Changes to a minibinder against tRNA pseudouridine synthase D

The target is the TRUD domain of tRNA pseudouridine synthase D from Pseudomonas syringae pv. syringae.

Target sequence: GIPNYFGAQRFGYQGGNLGEARDYAARKALPEQRAVRSRLLSTARSYLFNRVLAARVADGSWQKAQVGDLLAFTDSRSFFPAGVDECSDPRLAILDLHPTGPQWGEGPSPAGGATAALENTVADDESVLRDWLVRAGMEHERRILRL

Starting binder: GKNEPVQVFINKNGNVILEPEKPTPESIKRLKELLELAKELYEKIKDKGVDLMLKLEGDTYTVFVGKMKGDTIKIKSKEFTKEELKKVKWEDLQ

The predicted pose of the binder on its target:
């Protein structure tokens, strides 16, 4: 498979959208214009997802389910938690089923085990952005880690 | 004891996953109770076409409800005490 990163376009010229999002997050403020607000919130969520994916690419876990993952089908719109049996699902090998990563929002992580630990480490390292997203009322979403 | 998290997942078709797969003896009792609560909640919300996950960690019950919107899976969650959980309605999970 291919890692499902958000591309450079999401972050604007030389990452300018992320810098702007960090400025608003530090001030605990939201842009008044809806289009600007939506774009900067999307940028922050995409950045945090890419951080998690990058960590899982580095440790090799992005293509293999691990206990605690949330799994989703390529074309299915269902998710389910991965225990030991689910990590051996043959649909993982044929790229029909994939581990997911977070697009941060309100509430605790729905993941467990090592997956939750990694996701929480990334979120805590970027707590200003994480808290900003929660304060803005973003809902937690999952995105498949690979294509 | 209460330190090992336990959870029950029931998908929109009624299929159940319990975690941990190999619980301690103490956690077996907690999982059985949690399964009963999850099934009761599922019966109240199954017509909404959602996946349900109910996690118990310590004395806190967290309900996760997953629903597709466009190309993403949105997951709403809310924490309850045991007594609050028995009275939960769909409106409380939105």
């Amino acid at each position: 498979g291919i890692p499902n990163y958000f591309g450079a376009q999401r972050f604007g010229y030389q990452g300018g959208n992320l810098g702007e999002a960090r400025d608003y997050a530090a001030r605990k403020a939201l842009p008044e214009q809806r289009a600007v607000r939506s774009r900067l919130l999307s940028t922050a969520r995409s950045y945090l997802f890419n951080r998690v994916l990058a960590a899982r690419v580095a440790d090799g876990s992005w293509q293999k389910a691990q206990v605690g993952d949330l799994l989703a089908f390529t074309d299915s719109r269902s998710f389910f938690p991965a225990g030991v049996d689910e990590c051996s699902d043959p649909r993982l090998a044929i790229l029909d089923l994939h581990p997911t990563g977070p697009q941060w929002g309100e509430g605790p992580s729905p993941a467990g085990g090592a997956t939750a630990a990694l996701e929480n480490t990334v979120a805590d390292d970027e707590s200003v952005l994480r808290d900003w997203l929660v304060r803005a009322g973003m809902e937690h979403e999952r995105r498949i880690l690979r294509l | 004891g209460k330190n090992e998290p336990v959870q029950v997942f029931i998908n929109k078709n009624g299929n159940v996953i319990l975690e941990p797969e190999k619980p301690t003896p103490e956690s077996i009792k907690r999982l059985k109770e949690l399964l009963e609560l999850a099934k009761e909640l599922y019966e109240k919300i199954k017509d909404k076409g959602v996946d349900l996950m109910l996690k118990l960690e310590g004395d806190t019950y967290t309900v996760f409800v997953g629903k597709m919107k466009g190309d993403t899976i949105k997951i709403k969650s809310k924490e309850f005490t045991k007594e609050e959980l028995k009275k939960v309605k769909w409106e409380d999970l939105q």

All structures and binding effects described here are computed predictions, not laboratory measurements.

The first variant is Phe9Met + Met68Glu. Binder Phe9, on the first strand, rests against target Phe79, Phe80 and Pro81, while binder Met68, on the fourth, grazes target Arg77. Do the changes leave predicted affinity intact?

Result: Yes, predicted affinity is about the same, and the starting binder remains the working design. Met9 keeps the same partners, and Glu68 lies against target Arg77. Methionine may be nonpolar enough to stand in for the ring.

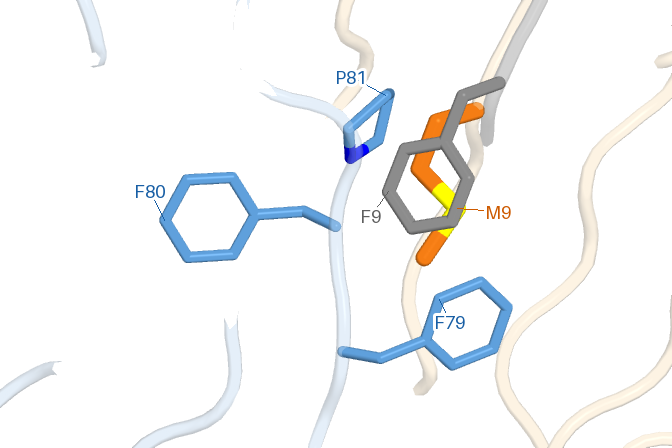
Phe9Met beside target Phe79, Phe80 and Pro81, with the old side chain gray, the new one orange and target residues blue. These views use one predicted model apiece and draw its polar contacts as dashes; the description keeps to bonds found in a majority of the models.

Gln7Trp + Met68Phe puts aromatic rings at strand positions that only brush target Pro81 and Arg77, respectively. What is the impact on predicted binding strength?

Result: Predicted strength decreases, and the variant is dropped. Trp7 reaches target Pro110, and Phe68 meets target Ala72, Arg77, Ser78 and Ile144. However, binder Glu19 loses its hydrogen bond to target Gly83, and binder Lys76 its salt bridge to target Glu139. Such losses may outweigh the added packing.

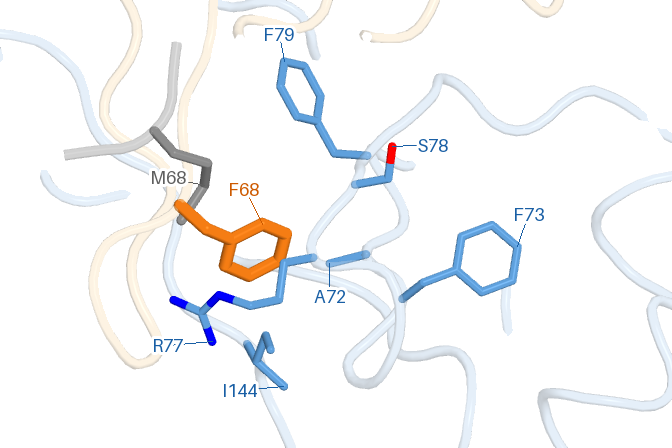
Met68Phe with target Ala72, Arg77, Ser78 and Ile144.

In Glu19Ile + Met68Tyr + Lys76Ala, the outgoing second-strand glutamate hydrogen-bonds to the backbone of target Gly83, the methionine grazes target Arg77, and the fifth-strand lysine pairs with target Glu139. Is predicted binding improved over the working design?

Result: No, predicted binding declines sharply. The binder cannot be placed reliably, so its new contacts are unknown. Removing the polar links may contribute, as may the tyrosine.

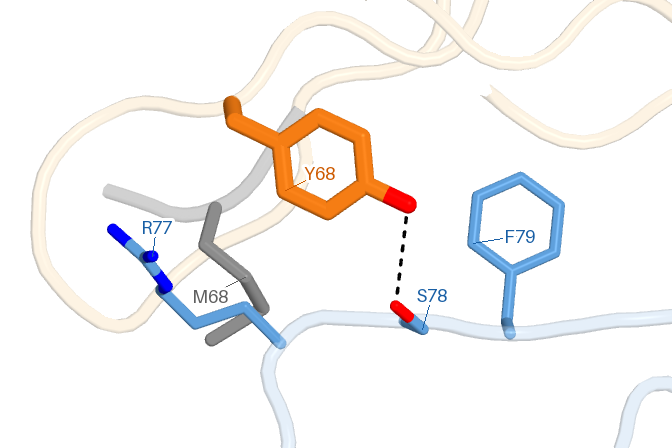
Met68Tyr with target Arg77, Ser78 and Phe79.

Phe9Gln + Phe64Leu + Gly66Leu replaces the ring lying on target Phe79 to Pro81, along with two fourth-strand residues: Phe64 covers target Pro108 to Pro110, and Gly66 just reaches target Phe79. Is this variant predicted to bind more strongly?

Result: No, it is predicted to bind far more weakly, with no dependable binding position. A polar amide probably suits the nonpolar patch poorly, and leucine may crowd the space beside glycine, but the effects cannot be separated.

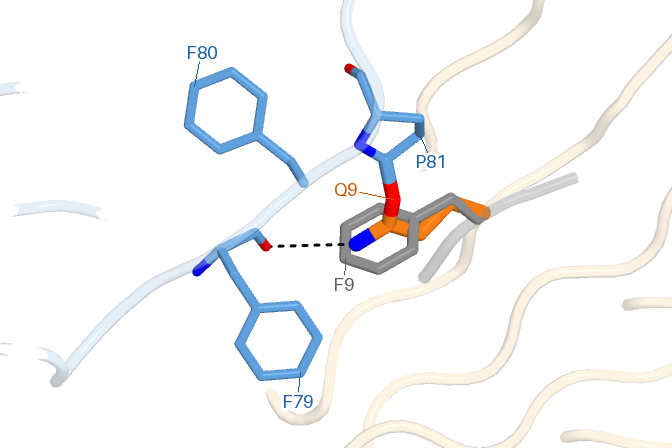
Phe9Gln with target Phe79, Phe80 and Pro81.

Asp51Ala + Thr72Ile replaces a third-strand aspartate lying against target Phe79 and a fifth-strand threonine hydrogen-bonded to target Glu141. Is the binder expected to be worse afterward?

Result: No, it is predicted to bind better and becomes the working design. Ala51 still touches target Phe79, while Ile72 rests on target Glu141 without the hydrogen bond. Removing a charge beside a phenyl ring may lower the cost of shedding water, though either change could be responsible.

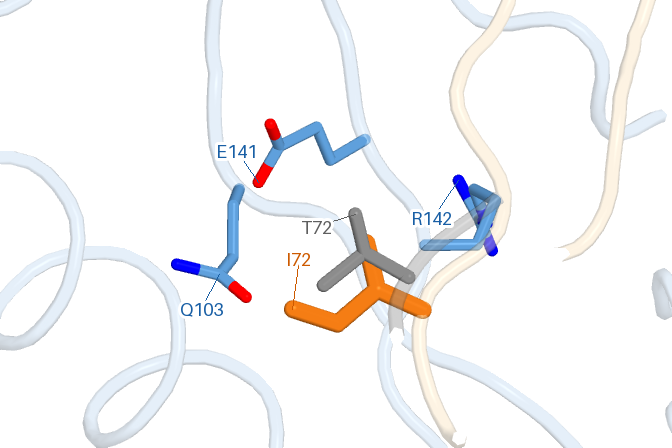
Thr72Ile with target Gln103, Glu141 and Arg142.

Phe9Met + Ile75Asn alters the ring on target Phe79 to Pro81 and a fifth-strand isoleucine that touches target Pro110 and Arg142 and pairs backbones with target His140. Does this reduce predicted binding?

Result: Yes, predicted binding falls greatly, and no reliable complex emerges. Met9 is tolerated in the first variant, which suggests, without proving, that polar asparagine fits poorly where the two chains' backbones meet.

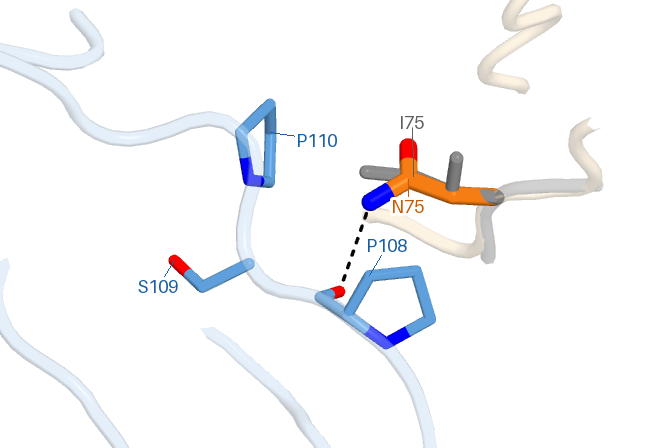
Ile75Asn near target Pro108, Ser109 and Pro110, with the old binder overlaid on the new pose.

Next is Phe64Gln + Lys67Tyr + Ile72His. Binder Phe64 lies on target Pro108 and Pro110, nearby Lys67 grazes target Phe79, and Ile72 touches target Glu141. Does predicted affinity stay intact?

Result: Yes, predicted affinity is roughly unchanged, and the working design stays. Gln64 hydrogen-bonds to the backbone of target Pro108, His72 bonds to target Glu141, and Tyr67 makes little contact. The binder shifts, taking its Phe9 off target Phe79 and Phe80. The new bonds may offset lost packing.

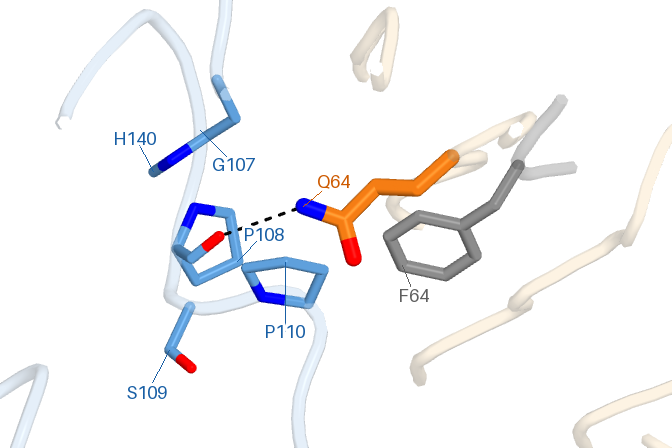
Phe64Gln with target Pro108, Ser109 and Pro110.

Consider Glu19Ser + Met68Phe + Ile72Thr. Binder Glu19 bonds to target Gly83 but sits near the similarly charged target Glu86. Met68 now touches target Ser76 and Phe79, and Ile72 touches target Glu141. Has predicted binding improved?

Result: Yes, predicted binding improves, and this becomes the working design. Ser19 has no lasting contact, and Thr72 regains its bond to target Glu141. Phe68 spreads over target Arg77, Ser78 and Phe79, and its backbone bonds to that arginine. Less repulsion and broader packing are plausible reasons, although the earlier decline with Gln7Trp + Met68Phe shows that the ring guarantees nothing.

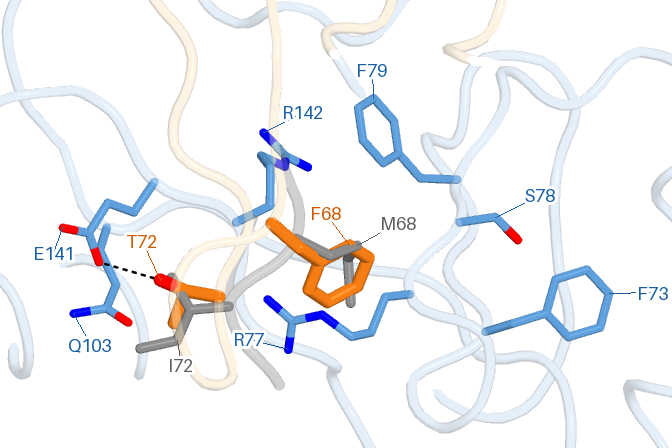
Met68Phe + Ile72Thr with target Arg77, Ser78, Phe79, Glu141 and Arg142.

Glu21Phe + Phe68Ile replaces that ring on target Arg77 to Phe79, plus a loop glutamate that bonds to the backbone of target Val84, close to target Asp85 and Glu86. Is stronger binding predicted?

Result: No, weaker binding is predicted. Phe21 finds no stable partner. Ile68 touches target Ser76 to Phe79, but hydrogen bonds from binder positions 12, 68 and 70 to target Arg77 disappear. Nonpolar contact apparently does not make up for the lost bonds.

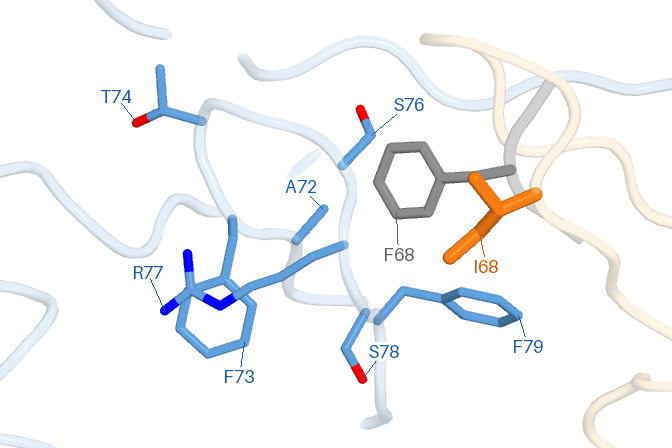
Phe68Ile with target Ser76, Arg77, Ser78 and Phe79.

In Gln7Phe + Ile17Phe + Glu21Lys, the outgoing glutamine brushes target Pro81, the second-strand isoleucine rests on target Phe80 and Pro81, and the glutamate contacts target Gly83 and Val84. Is this predicted to be a worse binder?

Result: Yes, it is predicted to bind far worse. Phe7 meets target Pro81, Phe17 keeps only target Phe80, and Lys21 reaches target Asp85 and Glu86 but nears the target's positive Arg91. Binder Phe9 loses target Phe80 and Pro81, so the new rings may be crowding it out.

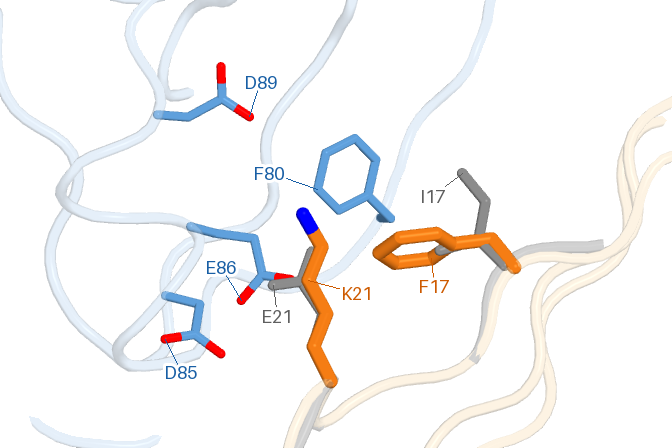
Ile17Phe + Glu21Lys near target Phe80, Asp85 and Glu86, with the old binder overlaid on the new pose.

Phe64Leu + Phe68Ser exchanges two fourth-strand rings, one on target Pro108 and Pro110, the other on target Arg77 to Phe79. Does this reduce modelled binding?

Result: Yes, modelled binding is reduced. Leu64 retains only target Pro110, and Ser68 only target Arg77, where it bonds to the backbone. The smaller side chains probably cover too little surface.

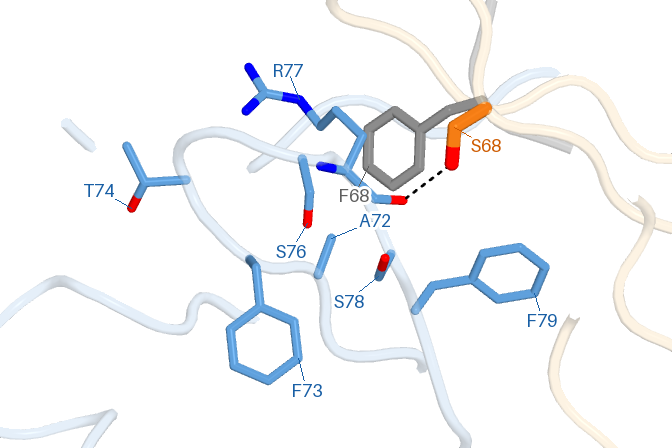
Phe68Ser with target Arg77, Ser78 and Phe79.

Met53Ser + Phe68Arg changes a third-strand methionine touching target Pro110 and the ring on target Arg77 to Phe79. Is predicted affinity left intact?

Result: No, predicted affinity drops steeply. Ser53 makes no consistent contact, Arg68 touches only target Arg77, and the binder shifts, pulling its Phe9 off target Phe79 and Phe80. Lost nonpolar packing and adjacent positive charges could both contribute.

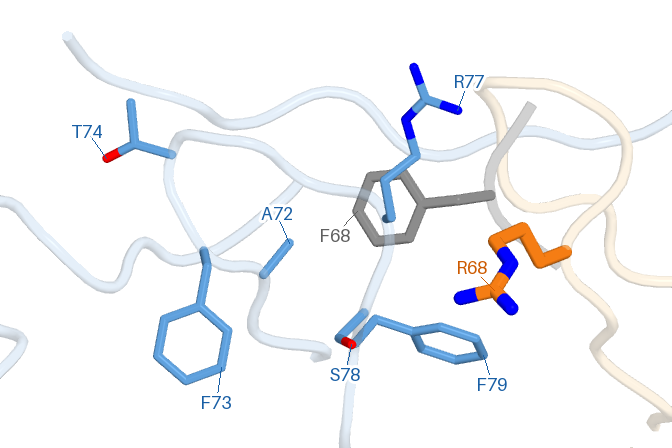
Phe68Arg with target Arg77, Ser78 and Phe79.

Now take Glu40Lys + Lys55Arg + Thr72Ile. Binder Glu40 sits in a helix with no regular target contact, third-strand Lys55 bonds to the backbone of target Ala111, and Thr72 bonds to target Glu141. How does predicted binding strength respond?

Result: Predicted strength increases slightly, making this the working design. Lys40 remains out of contact, Arg55 bonds to the backbone of target Ser109, Pro110 and Ala111, and Ile72 rests on target Glu141 and Arg143. Arginine's broad hydrogen-donating group may suit this loop's carbonyls, though its contribution is not isolated.

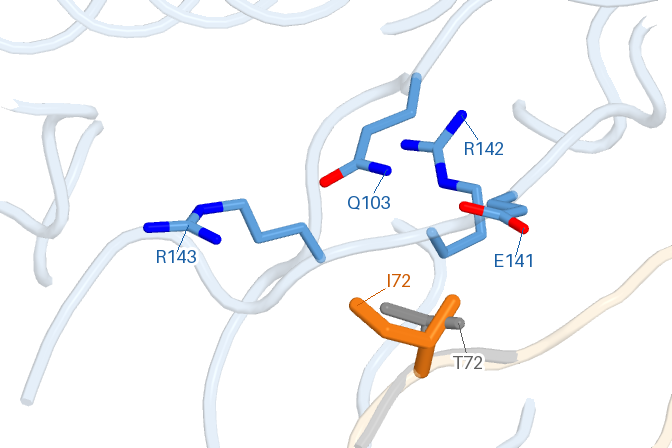
Thr72Ile with target Glu141, Arg142 and Arg143.

Phe9Tyr + Glu21Pro + Met53Gln changes the ring on target Phe79 to Pro81, the glutamate bonded to the backbone of target Val84 and Asp85, and the methionine on target Pro110. Is predicted binding improved?

Result: No, predicted binding declines greatly, and the binder's placement is uncertain. No contacts are available to explain this, but proline cannot make glutamate's side-chain bonds, and the other changes bring polar groups to nonpolar surfaces.

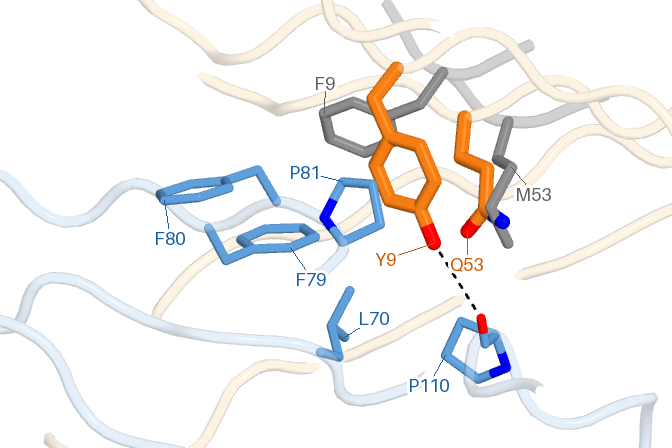
Phe9Tyr + Met53Gln with target Phe79, Phe80, Pro81 and Pro110.

The best design overall carries Glu19Ser + Glu40Lys + Asp51Ala + Lys55Arg + Met68Phe + Thr72Ile. It is predicted to bind far better than the starting binder, with a confidently modelled interface.

Final sequence: GKNEPVQVFINKNGNVILSPEKPTPESIKRLKELLELAKKLYEKIKDKGVALMLRLEGDTYTVFVGKFKGDIIKIKSKEFTKEELKKVKWEDLQ

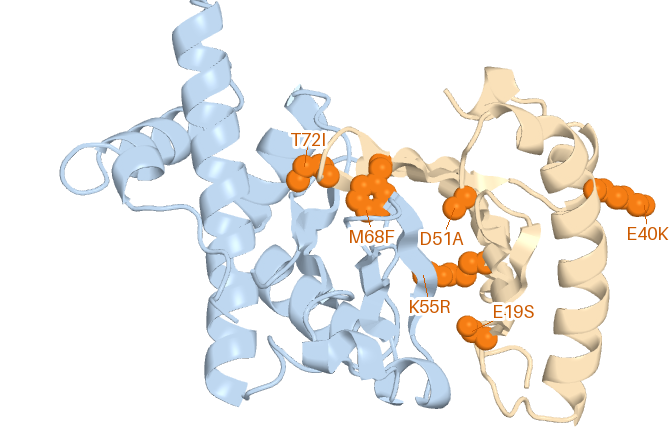
The whole final complex, with the target pale blue, the binder pale orange and side chains that differ from the start as orange spheres.

Because every variant combines changes, preferences at single positions are inferences. The predictions favor nonpolar cover for two target patches: binder Phe9, Ile17, Ala51 and Ile73 on target Phe79 to Pro81, and binder Met53, Phe64 and Ile75 around target Pro110. They also favor binder Phe68 across target Arg77 to Phe79, depending on the accompanying changes.

Among polar contacts, the favored design pairs the backbones of binder Ile73 and Ile75 with target Arg142 and His140, and sets binder Lys74 and Lys76 against the acidic patch of target Glu139 and Glu141. Binder Arg55 and Glu21 hydrogen-bond to the target backbone, the latter despite nearby negative charges. Binder position 72 accepts threonine or isoleucine, and small uncharged residues appear to suit positions 19 and 51.

The predictions argue against added bulk at binder positions 7 and 17, against shrinking Phe68, and against polar replacements at 9, 53 and 75. Polar Gln64, which gains a hydrogen bond, appears tolerable in one combination, but that variant brings no predicted gain.